# Antibody variants against a helix-turn-helix DNA binding domain protein

The target, a helix-turn-helix DNA binding domain protein: MSNRYYEPYSTELAADYKVPVETVDDSIDSALTEAALEDGWNGIPDLSDKVWNRIGSDVENRVIAAAREVTEELVIA

The starting Fv, its residues marked VH or VL and numbered sequentially along each chain: VH: EVQLVQSGAEVKKPGASVKVSCKASGYTIILYATHWVRQAPGQGLEWIGYIFLLKGSTTYARKFQGRVTMTADTSTSTVYMELSSLRSEDTAVYYCARGNSGDFLAIAYWGQGTLVTVSS VL: DVQVTQSPSSLSASVGDRVTITCRSSQSIIRSDGSSSLSWYLHKPGKAPQLLIYEASRRASGVPDRFSGSGSGTDFTLTISSLQPEDFATYYCQQSYGGVYTFGQGTKVEIK

This is the structural model for those sequences.
Amino acid sequence: MSNRYYEPYSTELAADYKVPVETVDDSIDSALTEAALEDGWNGIPDLSDKVWNRIGSDVENRVIAAAREVTEELVIA
Amino acid sequence: EVQLVQSGAEVKKPGASVKVSCKASGYTIILYATHWVRQAPGQGLEWIGYIFLLKGSTTYARKFQGRVTMTADTSTSTVYMELSSLRSEDTAVYYCARGNSGDFLAIAYWGQGTLVTVSS
Amino acid sequence: DVQVTQSPSSLSASVGDRVTITCRSSQSIIRSDGSSSLSWYLHKPGKAPQLLIYEASRRASGVPDRFSGSGSGTDFTLTISSLQPEDFATYYCQQSYGGVYTFGQGTKVEIK
């Protein structure tokens, strides 16, 4: 999307974790959305460093989980 | 396992610049801030700043504003810190470091340090 | 910028001693979630710093129970309940409130 400032990194993260780029984008969007809701505003938040550090680890955990699911689906198939 | 491996020691003359590298493995430098901290002989730890690609920001301590530049090369998983207009007071061991996981702003993973010596 | 000041600057102690180090911030560093943005580190010459305590009182993974942190707002304490030979080092507090990170000047714990 045109409002995804992180898109230059999405392809690289997708390659690093061997997941679809859409999975990376969804993970980042979800983590940002959750952070914005916790701050009680609508739009792009001015988030603290503590929240940004949580977003990074949340994205990493979501992407790792997605990569494991792909591996499990291949085994079942 | 998270690991940060820094470039080797440097000897520089006053007025020169130094560029220290920090190669990360076990995580992506896009998702975590990379901090730089130094310790001059006989002195305490001093925070220089961080680069955080996901956030899209680079923050420098006021003391270093205008003399420090932090950059990253995601293809090599390497962060760089360049300090210009060097003086003897900049002689120090320079560390790169990553913040801890989760909701706190602690610095848990450290590189081995790079000695930068500035002498005439 | 928030400043943090440690005391004492150095101390001499014996193995088995209880050691207390204080850290004071120039303003309150309590976040809206009630946590305090304060960490403690151990640093030995020739080695990288080691995180001991975060959020004022939480022990980092693998840190022995003899290390504890307390305090909130402006006044913080690191306690080593029974000093061990490996604990002779310099200790630093560090604040991270507001996106700027500041270390205290350090407390050197020396063998008596």
């Amino acid at each position: 999307m045109s409002n995804r400032y992180y898109e230059p990194y999405s392809t690289e993260l997708a390659a690093d974790y061997k997941v679809p780029v859409e999975t990376v984008d969804d993970s980042i969007d979800s983590a940002l959305t959750e952070a914005a809701l916790e701050d009680g505003w609508n739009g792009i938040p001015d988030l603290s460093d503590k929240v940004w550090n949580r977003i990074g680890s949340d994205v990493e955990n979501r992407v790792i989980a997605a990569a494991r699911e792909v591996t499990e689906e291949l085994v079942i198939a | 396992e998270v690991q940060l491996v820094q470039s080797g020691a440097e000897v520089k003359k006053p007025g020169a610049s130094v560029k220290v590298s920090c190669k990360a493995s076990g995580y992506t430098i896009i998702l975590y801030a990379t901090h730089w901290v130094r310790q001059a002989p006989g002195q305490g730890l001093e925070w220089i700043g961080y680069i955080f690609l996901l956030k899209g920001s680079t923050t420098y301590a006021r003391k270093f504003q205008g003399r420090v530049t932090m950059t990253a090369d995601t293809s090599t998983s390497t962060v760089y810190m360049e300090l210009s207009s060097l003086r003897s007071e900049d002689t120090a061991v320079y560390y790169c470091a990553r913040g801890n996981s989760g909701d706190f702003l602690a610095i848990a993973y450290w590189g081995q340090g790079t000695l930068v010596t500035v002498s005439s | 910028d928030v400043q943090v000041t440690q005391s004492p600057s150095s101390l001499s102690a014996s193995v088995g001693d209880r050691v207390t180090i204080t850290c004071r911030s120039s303003q309150s560093i309590i976040r809206s979630d009630g946590s305090s943005s304060l960490s403690w580190y151990l640093h030995k010459p020739g080695k990288a710093p080691q995180l001991l305590i975060y959020e004022a009182s939480r022990r980092a993974s693998g840190v022995p129970d003899r290390f504890s942190g307390s305090g909130s707002g402006t006044d913080f304490t690191l306690t080593i309940s029974s000093l061990q030979p490996e604990d002779f080092a310099t200790y630093y507090c560090q604040q991270s409130y507001g996106g700027v990170y500041t270390f205290g000047q350090g407390t050197k714990v020396e063998i008596k």

All structures and binding effects described here are computed, not measured.

## CDR-H3 and the CDR1 loops

In the starting design, VH N100 has no steady contact, and VL R31 lies against the target's K50. What follows from VH N100->G + VL R31->D?

Prediction: The pair is computed to be strongly favorable and becomes the template, the design that further changes build on. The backbones of VH G100 and VH G102 hydrogen-bond to target N53, VL Y101 bonds to target D49, and VL D31 only grazes K50. Relief of charge repulsion and a closer loop fit may both contribute.

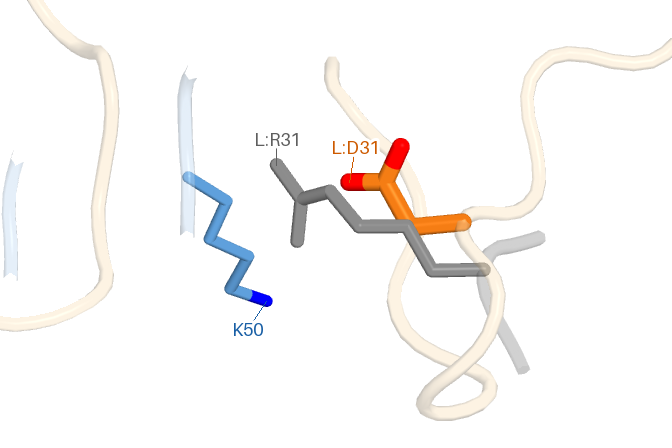
VL R31->D beside target K50, with the old side chain gray, the new one orange and the target blue. Each close-up shows one of several predicted models, with close polar atoms joined by dashes; the text goes by what most predictions agree on, which may be fewer bonds.

VH L31 packs against target L13, G56, V59 and E60, while the VH G102 backbone bonds to N53, R54 and S57. How does VH L31->Q + VH G102->S fare?

Prediction: It is computed to be strongly unfavorable. Glutamine keeps only G56, serine has no steady contact, and VH G100 loses its N53 bond. Lost hydrophobic packing, lost backbone bonds or both could be responsible.

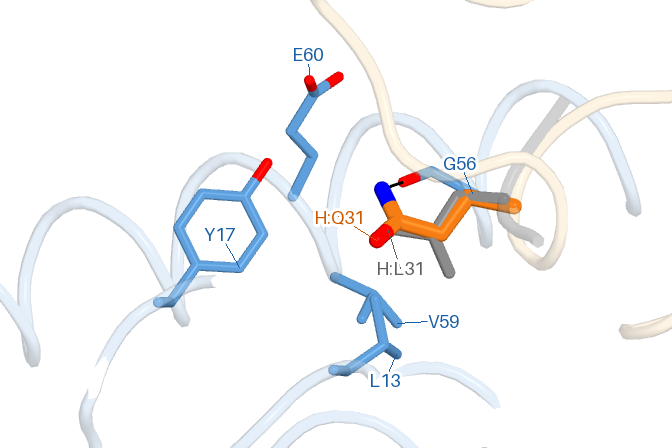
VH L31->Q among target L13, Y17, G56, V59 and E60.

VH L31 covers the target's L13 patch, and VH L53 rests on Y9. What about VH L31->M + VH L53->F?

Prediction: This variant is computed to be unfavorable. Methionine keeps the patch except E60, phenylalanine still meets Y9, and VH D103 loses its salt bridge to R54. Both changes stay hydrophobic, so shape may matter too.

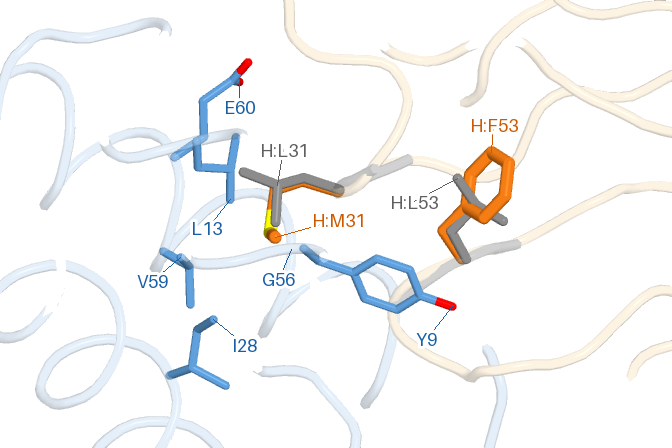
VH L31->M + VH L53->F near target Y9, L13, V59 and E60.

VH G100 bonds to target N53, and VH L105 lies against D49, K50 and N53. What does VH G100->D + VH L105->T do?

Prediction: The computed effect is unfavorable. Aspartate hardly reaches N53, threonine keeps only D49 and K50, and VH G102 loses its N53 bond. A looser fit around N53 is a plausible cause.

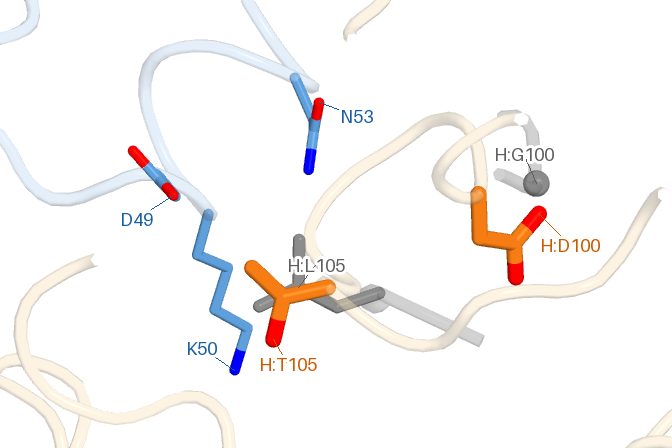
VH G100->D + VH L105->T with target D49, K50 and N53.

VH D103 touches target K50 and forms a salt bridge with R54, while VH G100 holds N53. How does VH G100->D + VH D103->I compare?

Prediction: It is computed to be unfavorable. VH D100 has no steady contact, and isoleucine touches R54 without pairing charges. VL D31 gains a bridge to K50, but VH G102 loses N53 and VL Y101 loses D49. The change shared with the previous variant suggests that VH D100 fits poorly.

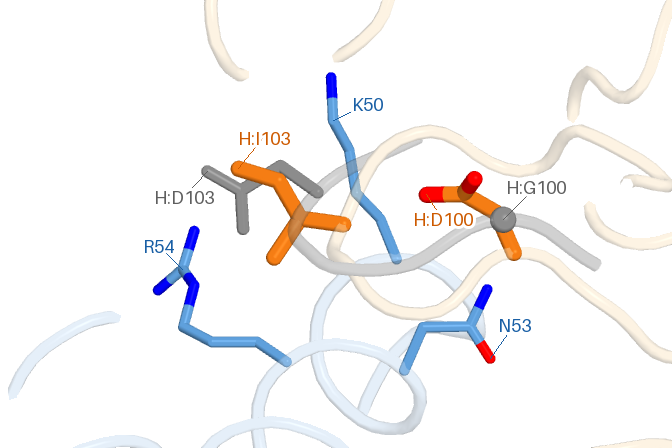
VH G100->D + VH D103->I with target K50, N53 and R54.

VH I30 sits against target Y9 and L13, and VH D103 pairs with R54. What comes of VH I30->D + VH D103->S?

Prediction: The result is computed to be unfavorable. VH D30 keeps Y9, loses L13 and lies near the negative E12. Serine touches K50 and R54 without a salt bridge. An acid probably suits this hydrophobic, acid-edged patch poorly.

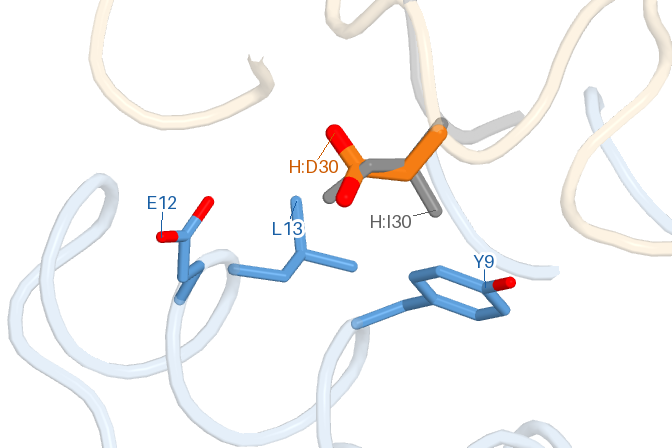
VH I30->D near target Y9, E12 and L13.

VH L31 spans the target's L13 patch, and VH L105 meets D49, K50 and N53. Where does VH L31->N + VH L105->I rank?

Prediction: It is computed to be unfavorable. Asparagine retains only G56, isoleucine gives up D49, and VH L54 loses target W52. As with glutamine, a polar amide seems a poor substitute for VH L31.

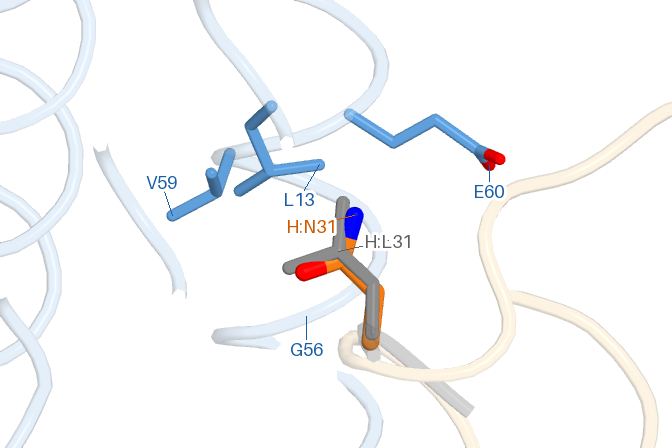
VH L31->N among target L13, G56, V59 and E60.

VH D103 bridges to target R54, and VH L105 contacts D49, K50 and N53. What is the effect of VH D103->G + VH L105->T?

Prediction: The pair is computed to be about neutral, and the template stays. Glycine loses the bridge and threonine loses N53. In possible compensation, VL D31 pairs with K50, and VH G102 shifts its N53 bond to that residue's backbone.

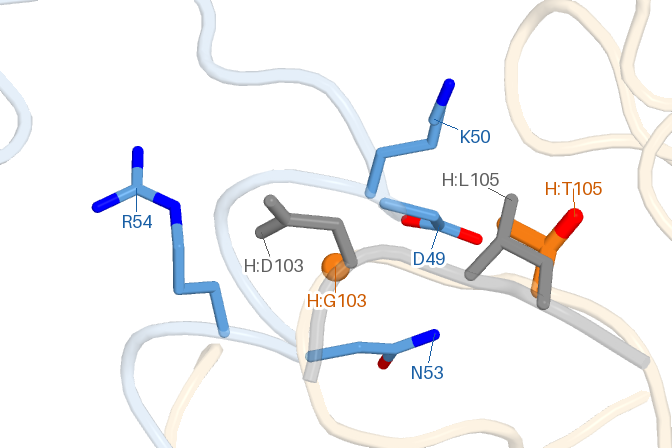
VH D103->G + VH L105->T with target D49, K50, N53 and R54.

## CDR-H2 around target D49 and W52

VH K55 pairs with target D49 and leans on W52, while VH D103 pairs with R54. How does VH K55->V + VH D103->E fare?

Prediction: It is computed to be unfavorable. Valine keeps W52 but loses the bridge, and glutamate keeps R54 but approaches the like-charged E38. VH L54 loses target Y5 and I55, and VL Y101 loses D49. Poorer charge matching at either site could explain this.

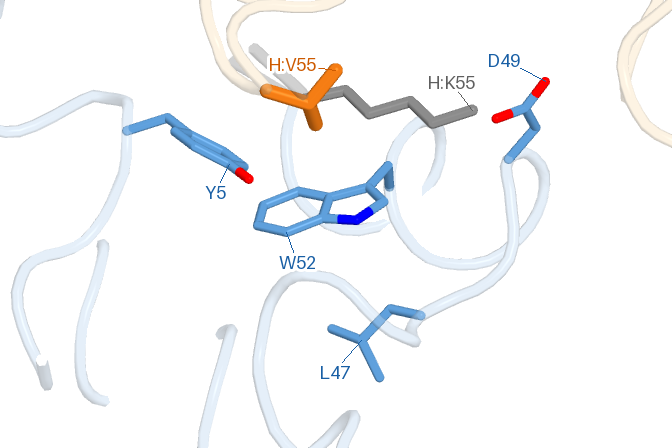
VH K55->V near target Y5, L47, D49 and W52.

VH Y50 hydrogen-bonds to target D49, and VH L53 touches Y9. What about VH Y50->F + VH L53->H?

Prediction: Computed binding is essentially unchanged. Phenylalanine, lacking the hydroxyl, only brushes D49, and VL Y101 also loses its bond there. Histidine keeps Y9. New contacts from VH I30 and VH S75 to E12 may offset the losses.

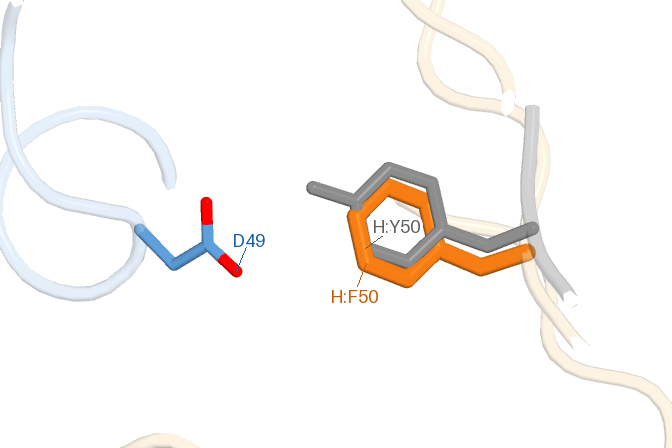
VH Y50->F beside target D49.

VH L54 touches target W52 and I55 and bonds through its backbone to Y5, while VH G102 bonds to N53, R54 and S57. What does VH L54->W + VH G102->H do?

Prediction: The variant is computed to be roughly neutral. Tryptophan meets Y6, W52 and G56, with a backbone bond to E7. Histidine has no steady contact, and its neighbors lose bonds to N53 and R54. Gains elsewhere, including VH T28 with target D16, may balance this.

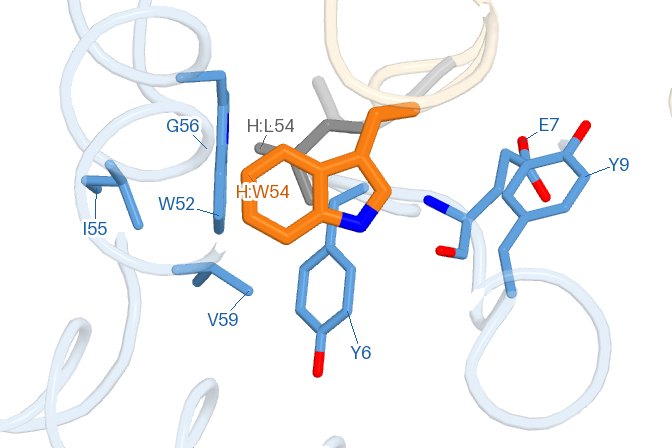
VH L54->W among target Y6, E7, W52, I55 and G56.

## The VH loops along the target helix from D49 to N61

VH T28 rests on target L13, and VH S101 skims N53 and S57. What follows from VH T28->S + VH S101->R?

Prediction: This pair is computed to be favorable and becomes the template. Arginine forms a salt bridge with E60 and a hydrogen bond with N61, while VH S28 scarcely reaches L13 and Y17. VH F52 gains N53, and VL D31 bridges to K50. Arginine's reach and charge plausibly help, though the change is not tested alone.

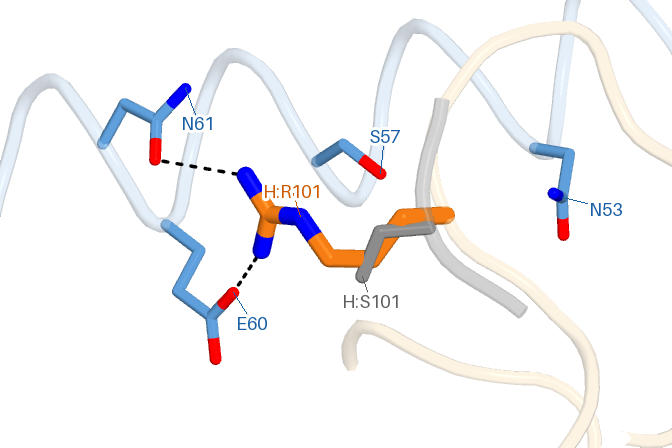
VH S101->R with target N53, S57, E60 and N61.

VH F52 lies against target W52 and N53, and VH L54 contacts Y5 and I55. How does VH F52->M + VH L54->Y compare?

Prediction: It is computed to be unfavorable. Methionine keeps only W52, and tyrosine trades the old contacts for Y6, W52 and G56, bonding to the W52 backbone. VH G102 loses its bonds to N53 and R54, suggesting a poorer seat on the helix.

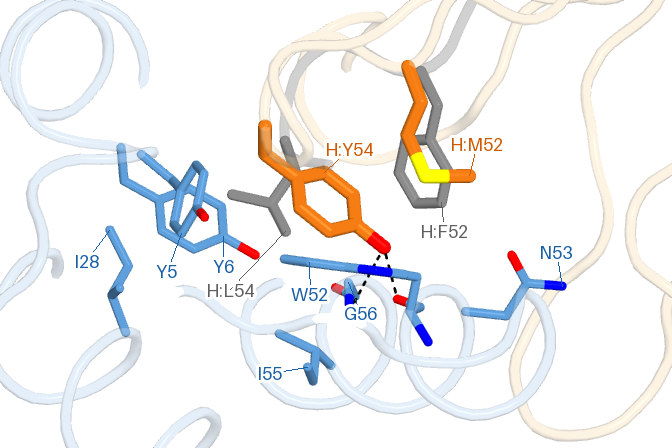
VH F52->M + VH L54->Y near target Y5, Y6, W52, N53, I55 and G56.

VH Y32 hydrogen-bonds to target E60, and VH K55 bridges to D49. What comes of VH Y32->F + VH K55->Y?

Prediction: The computed effect is about neutral. Phenylalanine packs against S57 and E60, while tyrosine hydrogen-bonds to D49 and keeps W52. That bond may stand in for the salt bridge, which valine cannot do.

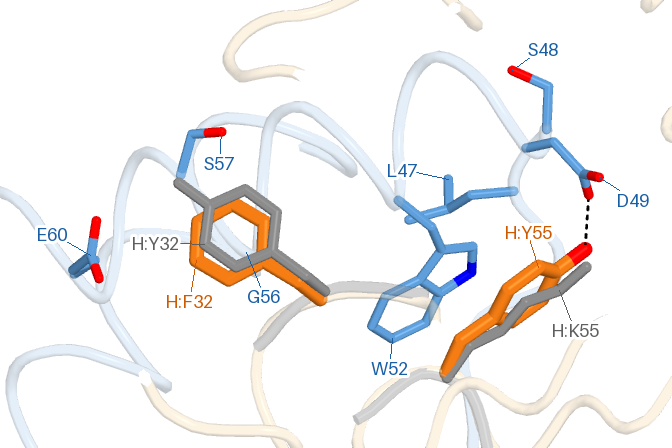
VH Y32->F + VH K55->Y with target D49, W52, S57 and E60.

VH R101 engages target E60 and N61, and VH D103 pairs with R54. Where does VH R101->S + VH D103->Q rank?

Prediction: It is computed to be about level with the template. Both salt bridges disappear, leaving only glancing contacts, and VH G102 loses its N53 bond. The contacts do not explain this tolerance, which cautions against crediting arginine alone for the earlier gain.

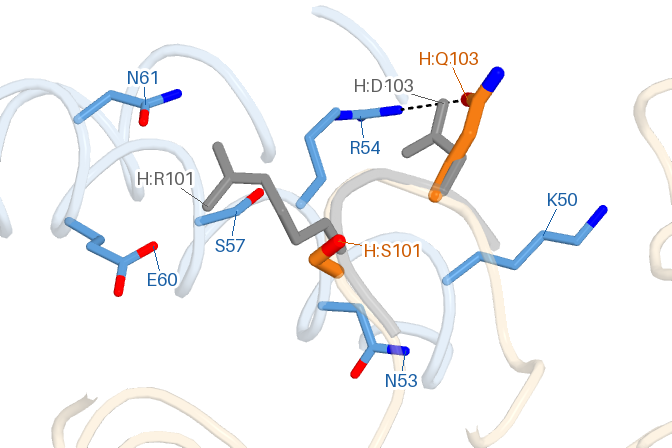
VH R101->S + VH D103->Q with target K50, N53, R54, S57, E60 and N61.

VH G100 bonds to target N53, and VL S37 lightly touches K50. What is the effect of VH G100->Y + VL S37->G?

Prediction: Little difference is computed. Neither new residue makes steady contact, VH G102 loses bonds to N53 and S57, and VL D31 loses its bridge. Why this costs so little is unclear, but VH G100 appears replaceable.

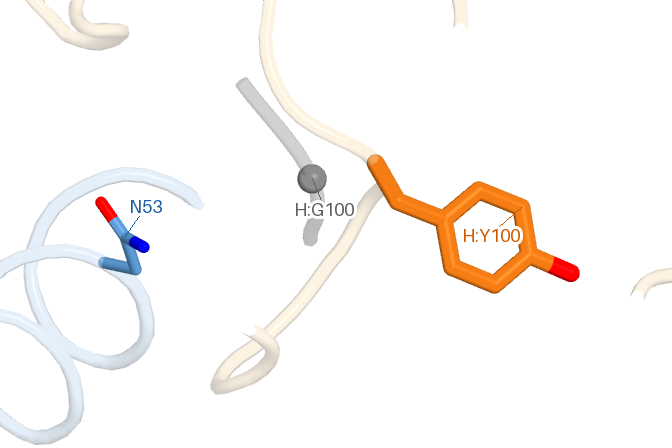
VH G100->Y beside target N53.

VH K55 and VH D103 form salt bridges with target D49 and R54, respectively. How does VH K55->V + VH D103->K fare?

Prediction: It is computed to be strongly unfavorable. The complex cannot be modelled reliably, so its contacts are unknown. Neither bridge could survive, and lysine may repel R54, which would fit the milder penalty when glutamate accompanies the same valine.

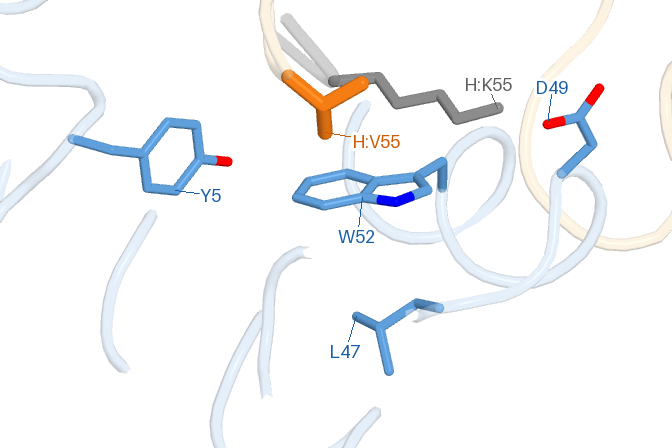
VH K55->V laid onto the template's pose, near target Y5, L47, D49 and W52.

## The whole interface

The best design carries VH T28->S + VH N100->G + VH S101->R + VL R31->D. Together these are computed to be strongly favorable relative to the start, with moderate confidence in the modelled interface.

Its sequence: VH: EVQLVQSGAEVKKPGASVKVSCKASGYSIILYATHWVRQAPGQGLEWIGYIFLLKGSTTYARKFQGRVTMTADTSTSTVYMELSSLRSEDTAVYYCARGGRGDFLAIAYWGQGTLVTVSS VL: DVQVTQSPSSLSASVGDRVTITCRSSQSIIDSDGSSSLSWYLHKPGKAPQLLIYEASRRASGVPDRFSGSGSGTDFTLTISSLQPEDFATYYCQQSYGGVYTFGQGTKVEIK

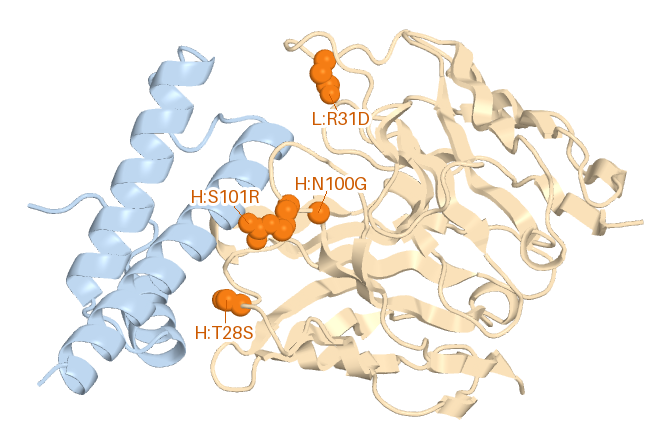
The final complex, with the target pale blue, the binder pale orange and side chains that differ from the start as orange spheres.

The predictions favor branched hydrophobic residues at VH I30 and VH L31 against target Y9, L13 and V59, with VH F52, VH L53 and VH L54 packing nearby. They favor a CDR-H3 backbone that bonds to N53, R54 and S57, as VH G100 and VH G102 allow, although each glycine gives way to an aromatic residue in a neutral pair.

They also favor matched charges: VL D31, VL D33 and VL E55 around target K50, and lysine or a hydrogen-bonding tyrosine at VH 55 for D49. VH R101 and VH D103 complement E60 and R54, though neither appears essential.

The predictions argue against polar amides at VH 31, aspartate at VH 30 or VH 100, valine at VH 55, and positive charge at VL 31 or VH 103. Because every variant combines two changes, each single-position preference remains an inference.